# Designing a minibinder for an XRE family transcriptional regulator

The target is an XRE family transcriptional regulator from Burkholderiaceae.

Target sequence: MNKKEIDPWLRGLLAHNLRRIRNEKAVTQEDLSEQCGFHRTYVSQVERCLANVSVDNLQRLAEALEVSPIVLLQPGKPVDDKKRAPSA

Starting binder: SSEEYSDEELEELAEMFLSEYDKEEQEADVEDYGRLLEELIEYLERTGELEEAAKEIRQSERFYRKMKEYIERQ

Backbone model:
Amino acid sequence: MNKKEIDPWLRGLLAHNLRRIRNEKAVTQEDLSEQCGFHRTYVSQVERCLANVSVDNLQRLAEALEVSPIVLLQPGKPVDDKKRAPSA
Amino acid sequence: SSEEYSDEELEELAEMFLSEYDKEEQEADVEDYGRLLEELIEYLERTGELEEAAKEIRQSERFYRKMKEYIERQ
């Protein structure tokens, strides 16, 4: 697999949303992984864009975080917000 | 969650997320997004949460459409 230097956009989107919601809920990566029945490092791997996320796993994460799973698929700006308001 | 993007913002997000990939990768990623979205809508229907998630669903559907438009434009 010769594409590992480019982050897959889907993993980046999911990583951003997962990190944001997990922090809002004050849940550690390890606790979330274990709560969902995953290996202790799974959430860390997802947030580092190192793991695929199946629909089944997405649903489990959302249930544990008590959010709708659709929130994990919302578009968002994963990099930074310095530009802010690009109405120009 | 109340974050809502305009059509122009969704176009910018689609470009931001897809521009690093070739067309074959773009098509695969967008197909995966669409599949996940459809499966999540079915889940939300079964759990009775569809109306509660309606705004988010519509935005994800608009985003999916903008991503497809980006690919076709190339």

All structures and binding outcomes here are computer predictions, not laboratory measurements.

## 1. Y33W+E56V

What does Y33W+E56V do to the starting binder? The predicted effect is strongly negative, so the starting design remains the parent, the best design so far. In it, Tyr33 on helix 2 lies against target Trp9, Leu13 and Leu73 and hydrogen-bonds to the Leu73 backbone. Binder Glu56 on helix 3 contacts target Ile70 and Gln74. The candidate has no reliable bound position. Tryptophan's extra bulk and missing hydroxyl may be responsible, but so may the mutation at 56.

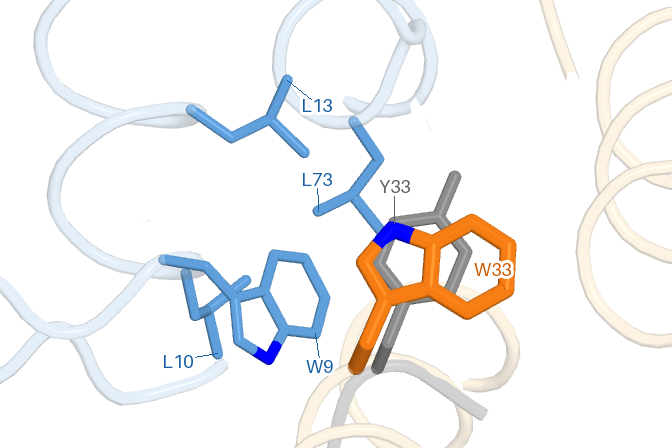
Y33W is overlaid on the parent's pose, with the old side chain gray, the new one orange, and target Trp9, Leu10, Leu13 and Leu73 blue. These views use one predicted model apiece and draw its polar contacts as dashes; the text goes by what most predictions agree on, which may be fewer bonds.

## 2. L18M

How does L18M compare with the parent? Predicted binding is about the same, and the parent stays. Leu18 on binder helix 1 rests against target Trp9, whereas methionine only grazes it. Close packing here therefore seems dispensable.

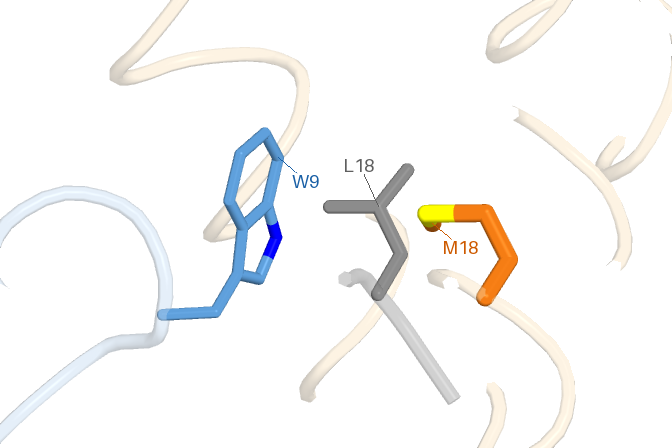
L18M is shown beside target Trp9.

## 3. S60F

What follows from S60F? It has a large negative predicted effect. Ser60 on binder helix 3 hydrogen-bonds to target Gln74, and with phenylalanine the binder cannot be placed with confidence. The ring cannot make serine's side-chain bond and probably needs more room than the site offers.

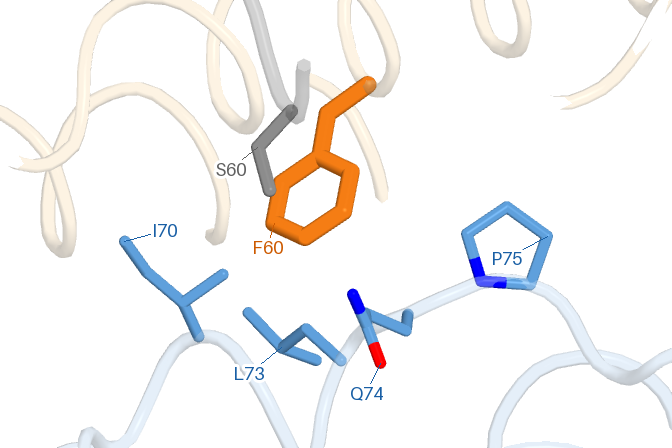
S60F appears with target Ile70, Leu73, Gln74 and Pro75.

## 4. M67R

How does M67R fare? The predicted effect is sharply negative. Met67 on binder helix 3 leans on target Trp9, while the arginine candidate has no dependable binding arrangement. A charged group may be poorly accommodated in this hydrophobic contact.

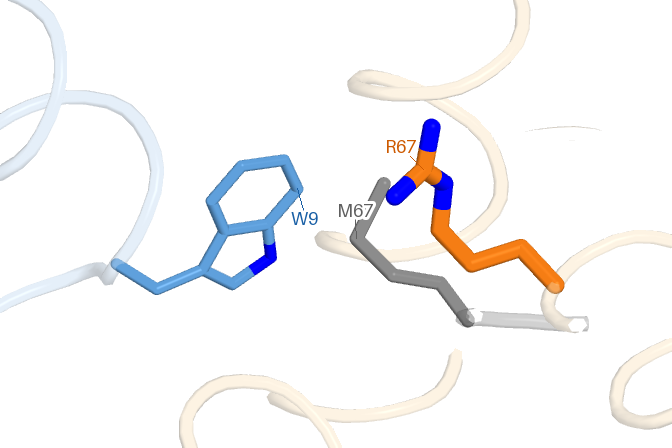
M67R is overlaid on the parent's pose near target Trp9.

## 5. S60N+Y64E

What happens with S60N+Y64E? Together, these helix 3 mutations have a strongly negative predicted effect, and the binder's placement becomes uncertain. Asparagine can hydrogen-bond, but may be too long to reproduce the link from binder Ser60 to target Gln74. Binder Tyr64 has no consistent target contact, though replacing it could disturb the fold.

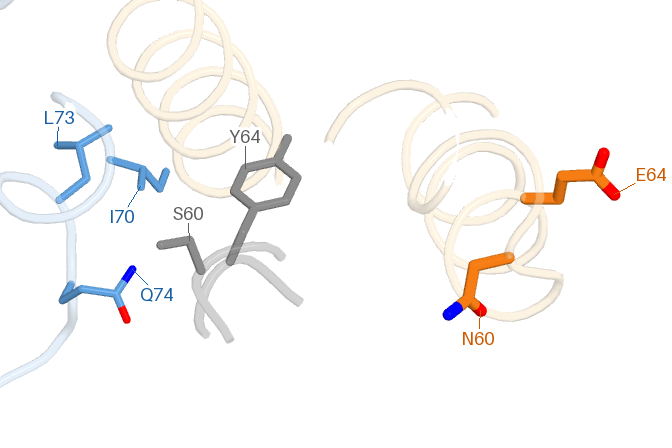
S60N+Y64E is overlaid on the parent's pose with target Ile70, Leu73 and Gln74.

## 6. L18V+I57M

Where does L18V+I57M leave the design? Its predicted effect is negative. In the parent, Leu18 contacts target Trp9, and Ile57 on helix 3 contacts target Ile70. The candidate yields no trustworthy complex. Both replacements are hydrophobic, which suggests that shape or helix preference matters at one or both positions.

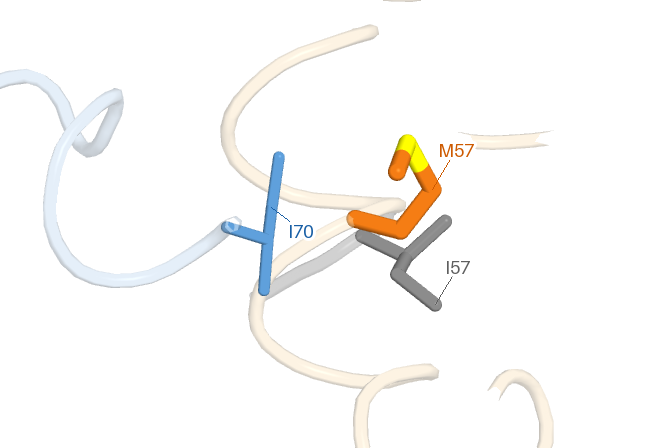
I57M is shown beside target Ile70.

## 7. Y33V+L37E

What comes of Y33V+L37E? The prediction is strongly negative, with no clear docking position. Valine lacks the ring and hydroxyl with which binder Tyr33 engages target Trp9, Leu13 and Leu73. Binder Leu37, a turn along helix 2, brushes target Ile70 and Leu73, so glutamate would bring charge near a hydrophobic patch. Either mutation could account for the loss.

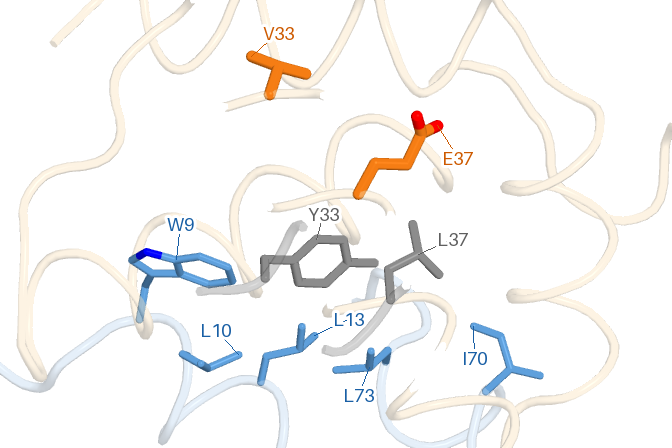
Y33V+L37E is overlaid on the parent's pose with target Trp9, Leu10, Leu13, Ile70 and Leu73.

## 8. L37W

What does L37W do alone? The predicted effect is negative. Binder Leu37 makes only light contact with target Ile70 and Leu73, yet enlarging it leaves the bound arrangement in doubt. A light contact evidently need not mean spare room for a large ring.

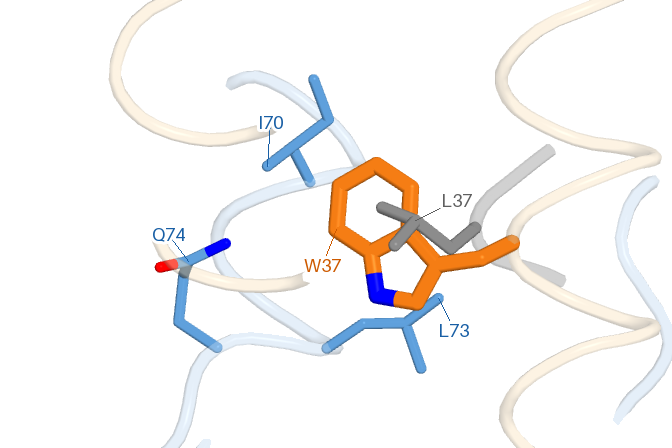
L37W appears with target Ile70, Leu73 and Gln74.

## 9. L40P

How does the design respond to L40P? A large negative effect is predicted. Binder Leu40 sits among target Leu58, Pro69, Ile70 and Leu73, and no convincing complex emerges with proline. Lacking a backbone amide hydrogen, proline probably distorts helix 2, which carries much of the interface.

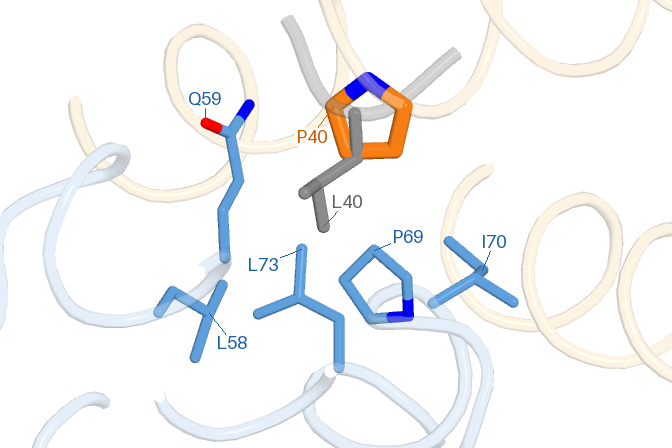
L40P is overlaid on the parent's pose with target Leu58, Gln59, Pro69, Ile70 and Leu73.

## 10. Y33V+E56S

What is the result of Y33V+E56S? The predicted effect is heavily negative, and the binder's position is unresolved. Binder Tyr33 loses its ring and the hydroxyl that bonds to target Leu73, while serine at 56 offers less surface to target Ile70 and Gln74. Every candidate replacing Tyr33 has fared badly, which hints at its importance, although each carries a second mutation.

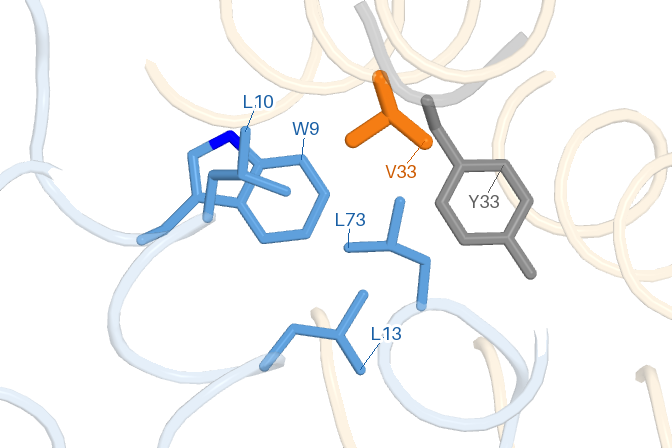
Y33V is shown with target Trp9, Leu10, Leu13 and Leu73.

## 11. F17R+L40V

How does F17R+L40V fare? The predicted effect is positive, and this candidate becomes the parent. On binder helix 1, Phe17 contacts target Trp9 and Leu13. Arginine keeps the Trp9 contact, reaches target Pro78 and hydrogen-bonds to the backbone of target Gly76. Its long stem and polar tip plausibly suit a site where hydrophobic surface meets a loop. Binder Val40 gives up target Leu58 but retains Pro69, Ile70 and Leu73. Neither mutation can be credited alone.

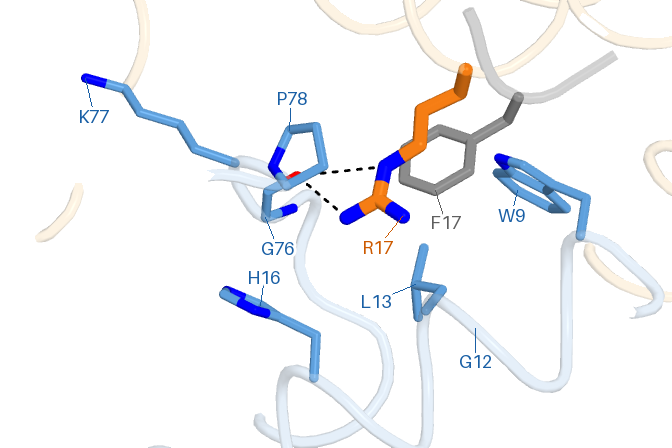
F17R appears with target residues including Trp9, Leu13, Gly76 and Pro78.

## 12. L13F+E25M

What does L13F+E25M do to the new parent? It is strongly negative in the prediction, leaving no reliable bound position. Leu13 on binder helix 1 lies against target Lys77, and Glu25 on binder helix 2 skims target Lys4. A rigid ring at 13 may fit poorly, or losing a surface charge at 25 may matter.

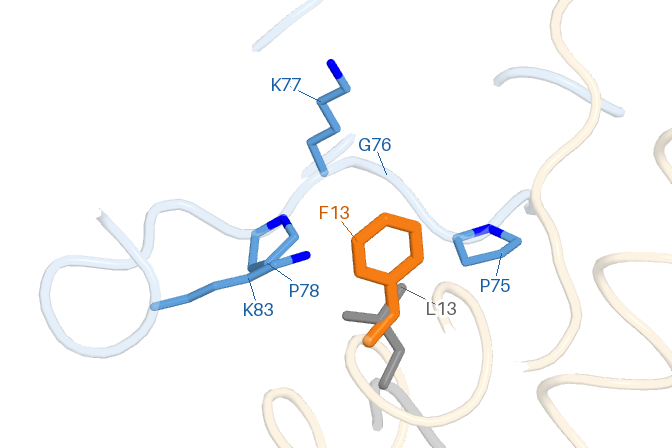
L13F is shown with target Pro75, Gly76, Lys77, Pro78 and Lys83.

## 13. D29G

What follows from D29G? The predicted effect is strongly positive, and D29G joins F17R+L40V in the parent. Asp29 on binder helix 2 contacts target Trp9 and hydrogen-bonds to its backbone, whereas glycine only grazes target Trp9 and Leu10. These reduced contacts do not explain the gain. Removing the side chain might relieve crowding or avoid the cost of partly burying a charge.

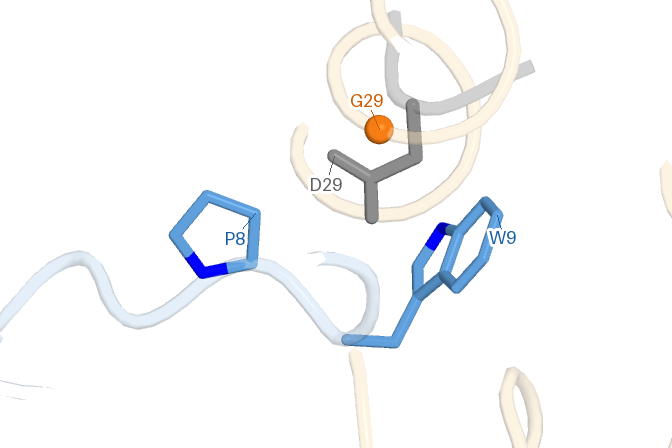
D29G is shown beside target Pro8 and Trp9.

## 14. E4I+I57V

What happens with E4I+I57V? The pair has a large negative predicted effect, and the complex becomes uncertain. Glu4, in the binder's opening loop, has no persistent target contact, while binder Ile57 meets target Ile70. Valine may be too short to fill that spot, though a contribution from E4I cannot be excluded.

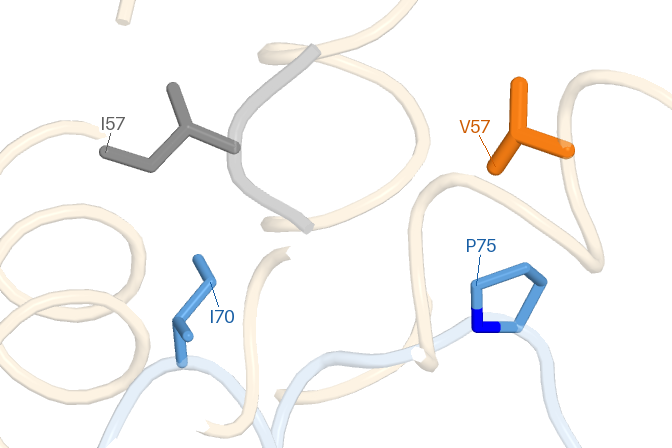
I57V is overlaid on the parent's pose with target Ile70 and Pro75.

## 15. M67L

How does M67L compare with the parent? Its predicted effect is negative. Leucine still contacts target Trp9, and binder Leu13 gains a contact with target Gly76, so the contacts offer no clear reason. With arginine also unfavorable here, methionine's flexible, uncharged, unbranched chain may simply fit Trp9 better.

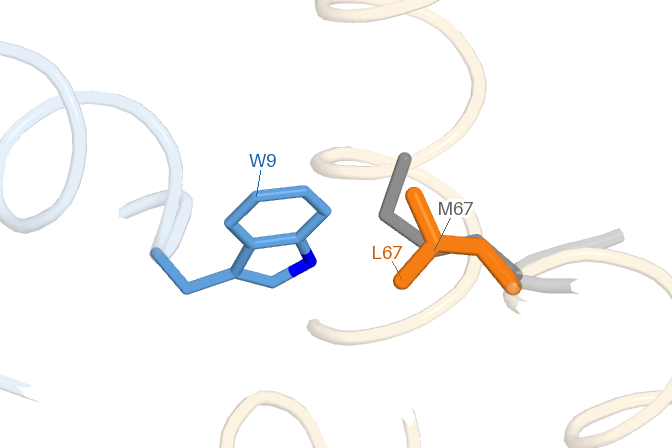
M67L appears beside target Trp9.

## 16. E4L+Y5N

What comes of E4L+Y5N? The predicted effect is roughly neutral, and neither mutation is kept. In the binder's opening loop, Tyr5's packing against target Pro75 gives way to a hydrogen bond from Asn5 to the target Gly76 backbone, while Leu4 brushes target Lys77.

Elsewhere, binder Glu9 gains contact with target Pro78, binder Leu13 meets target Gly76, and binder Arg17 bonds to the target Pro75 backbone. Binder Phe63 loses its contact with target Leu13. The gains and losses appear to cancel.

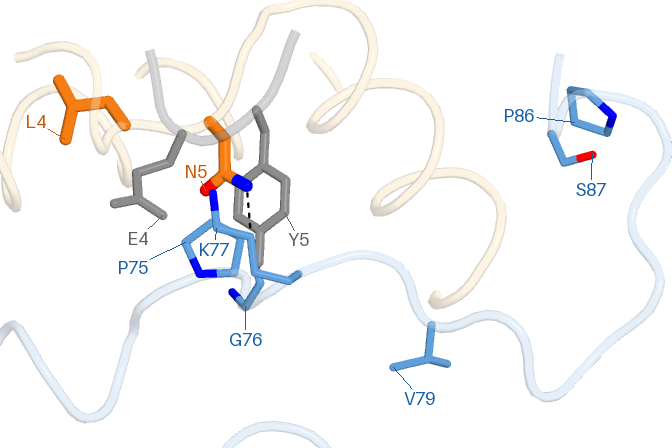
E4L+Y5N is shown with target residues including Pro75, Gly76 and Lys77.

## 17. Y5E

Where does Y5E leave the design? The predicted effect is sharply negative. Binder Tyr5 rests on target Pro75, and the glutamate candidate cannot be placed reliably. Since asparagine is tolerated here alongside E4L, the trouble may be the added charge in an already acidic stretch, more than the missing ring.

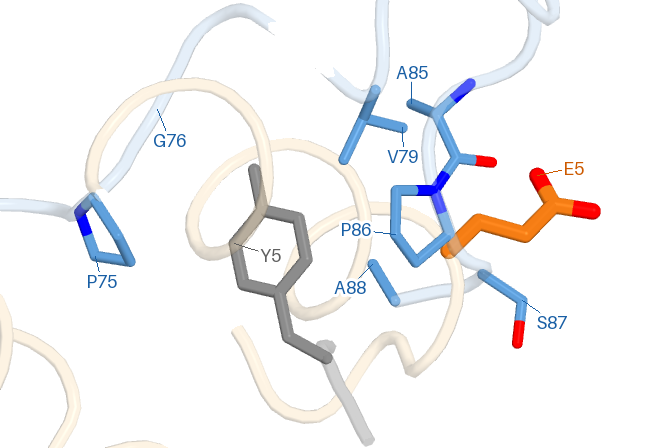
Y5E is overlaid on the parent's pose with target residues including Pro75, Gly76 and Val79.

## 18. Q59H

How does the design respond to Q59H? A strongly negative effect is predicted, with no dependable complex. Gln59 on binder helix 3 hydrogen-bonds to target Gln74 and lies against target Pro75. Histidine is also polar, but its stiffer ring may be unable to satisfy both contacts.

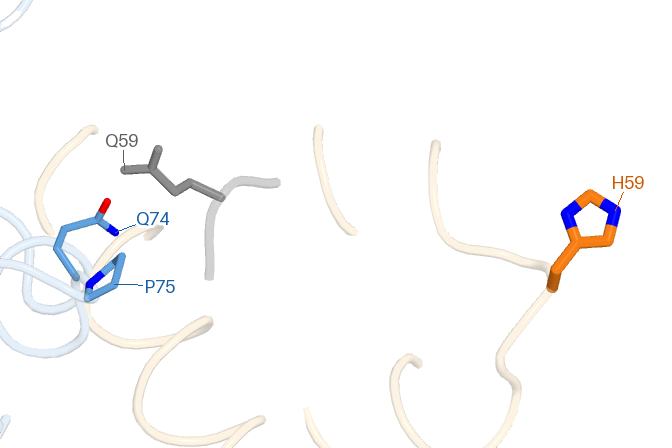
Q59H is overlaid on the parent's pose with target Gln74 and Pro75.

## The best design and what the target wants

The best design carries F17R+D29G+L40V, and its predicted binding is far better than that of the starting binder.

Final sequence: SSEEYSDEELEELAEMRLSEYDKEEQEAGVEDYGRLLEEVIEYLERTGELEEAAKEIRQSERFYRKMKEYIERQ

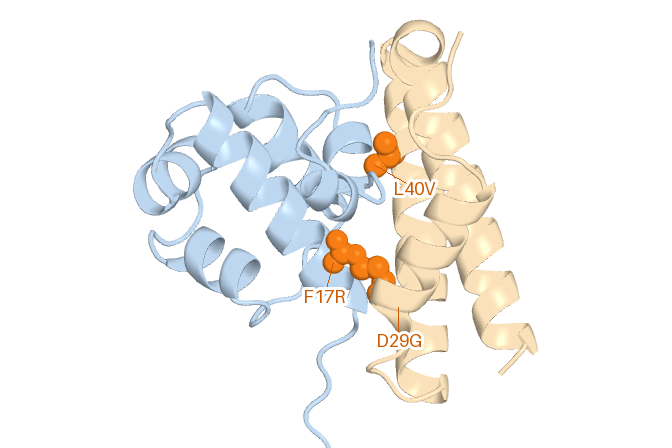
The final complex shows the target in pale blue and the binder in pale orange, with side chains that differ from the start as orange spheres.

The predictions favor a binder that covers the hydrophobic surface formed by target Trp9, Leu13, Pro69, Ile70 and Leu73. Binder Tyr33 is central, supplying an aromatic ring and a hydrogen bond to the target Leu73 backbone. Moderately sized aliphatic side chains at binder Leu36, Leu37, Val40 and Ile57 extend the packing.

Around target Trp9, the predictions prefer glycine to aspartate at binder position 29, and methionine to leucine or arginine at 67. Position 18 accepts leucine or methionine. Binder Arg17 is favored together with Val40, but in the final model it lies against target Leu13 without its earlier bond to Gly76, so that bond seems optional.

At target Gln74, the favored partners are binder Ser60 and Gln59, a small and a flexible hydrogen-bonding side chain, supported by the backbone of binder Glu56. Binder Tyr5, Leu10, Leu13 and Phe63 cover the neighboring target Pro75.

In the binder, the predictions argue against bulky rings at 37 and 60, proline at 40, histidine at 59, negative charge at 5 and positive charge at 67. They favor side chains that fit closely, even when that means fewer contacts.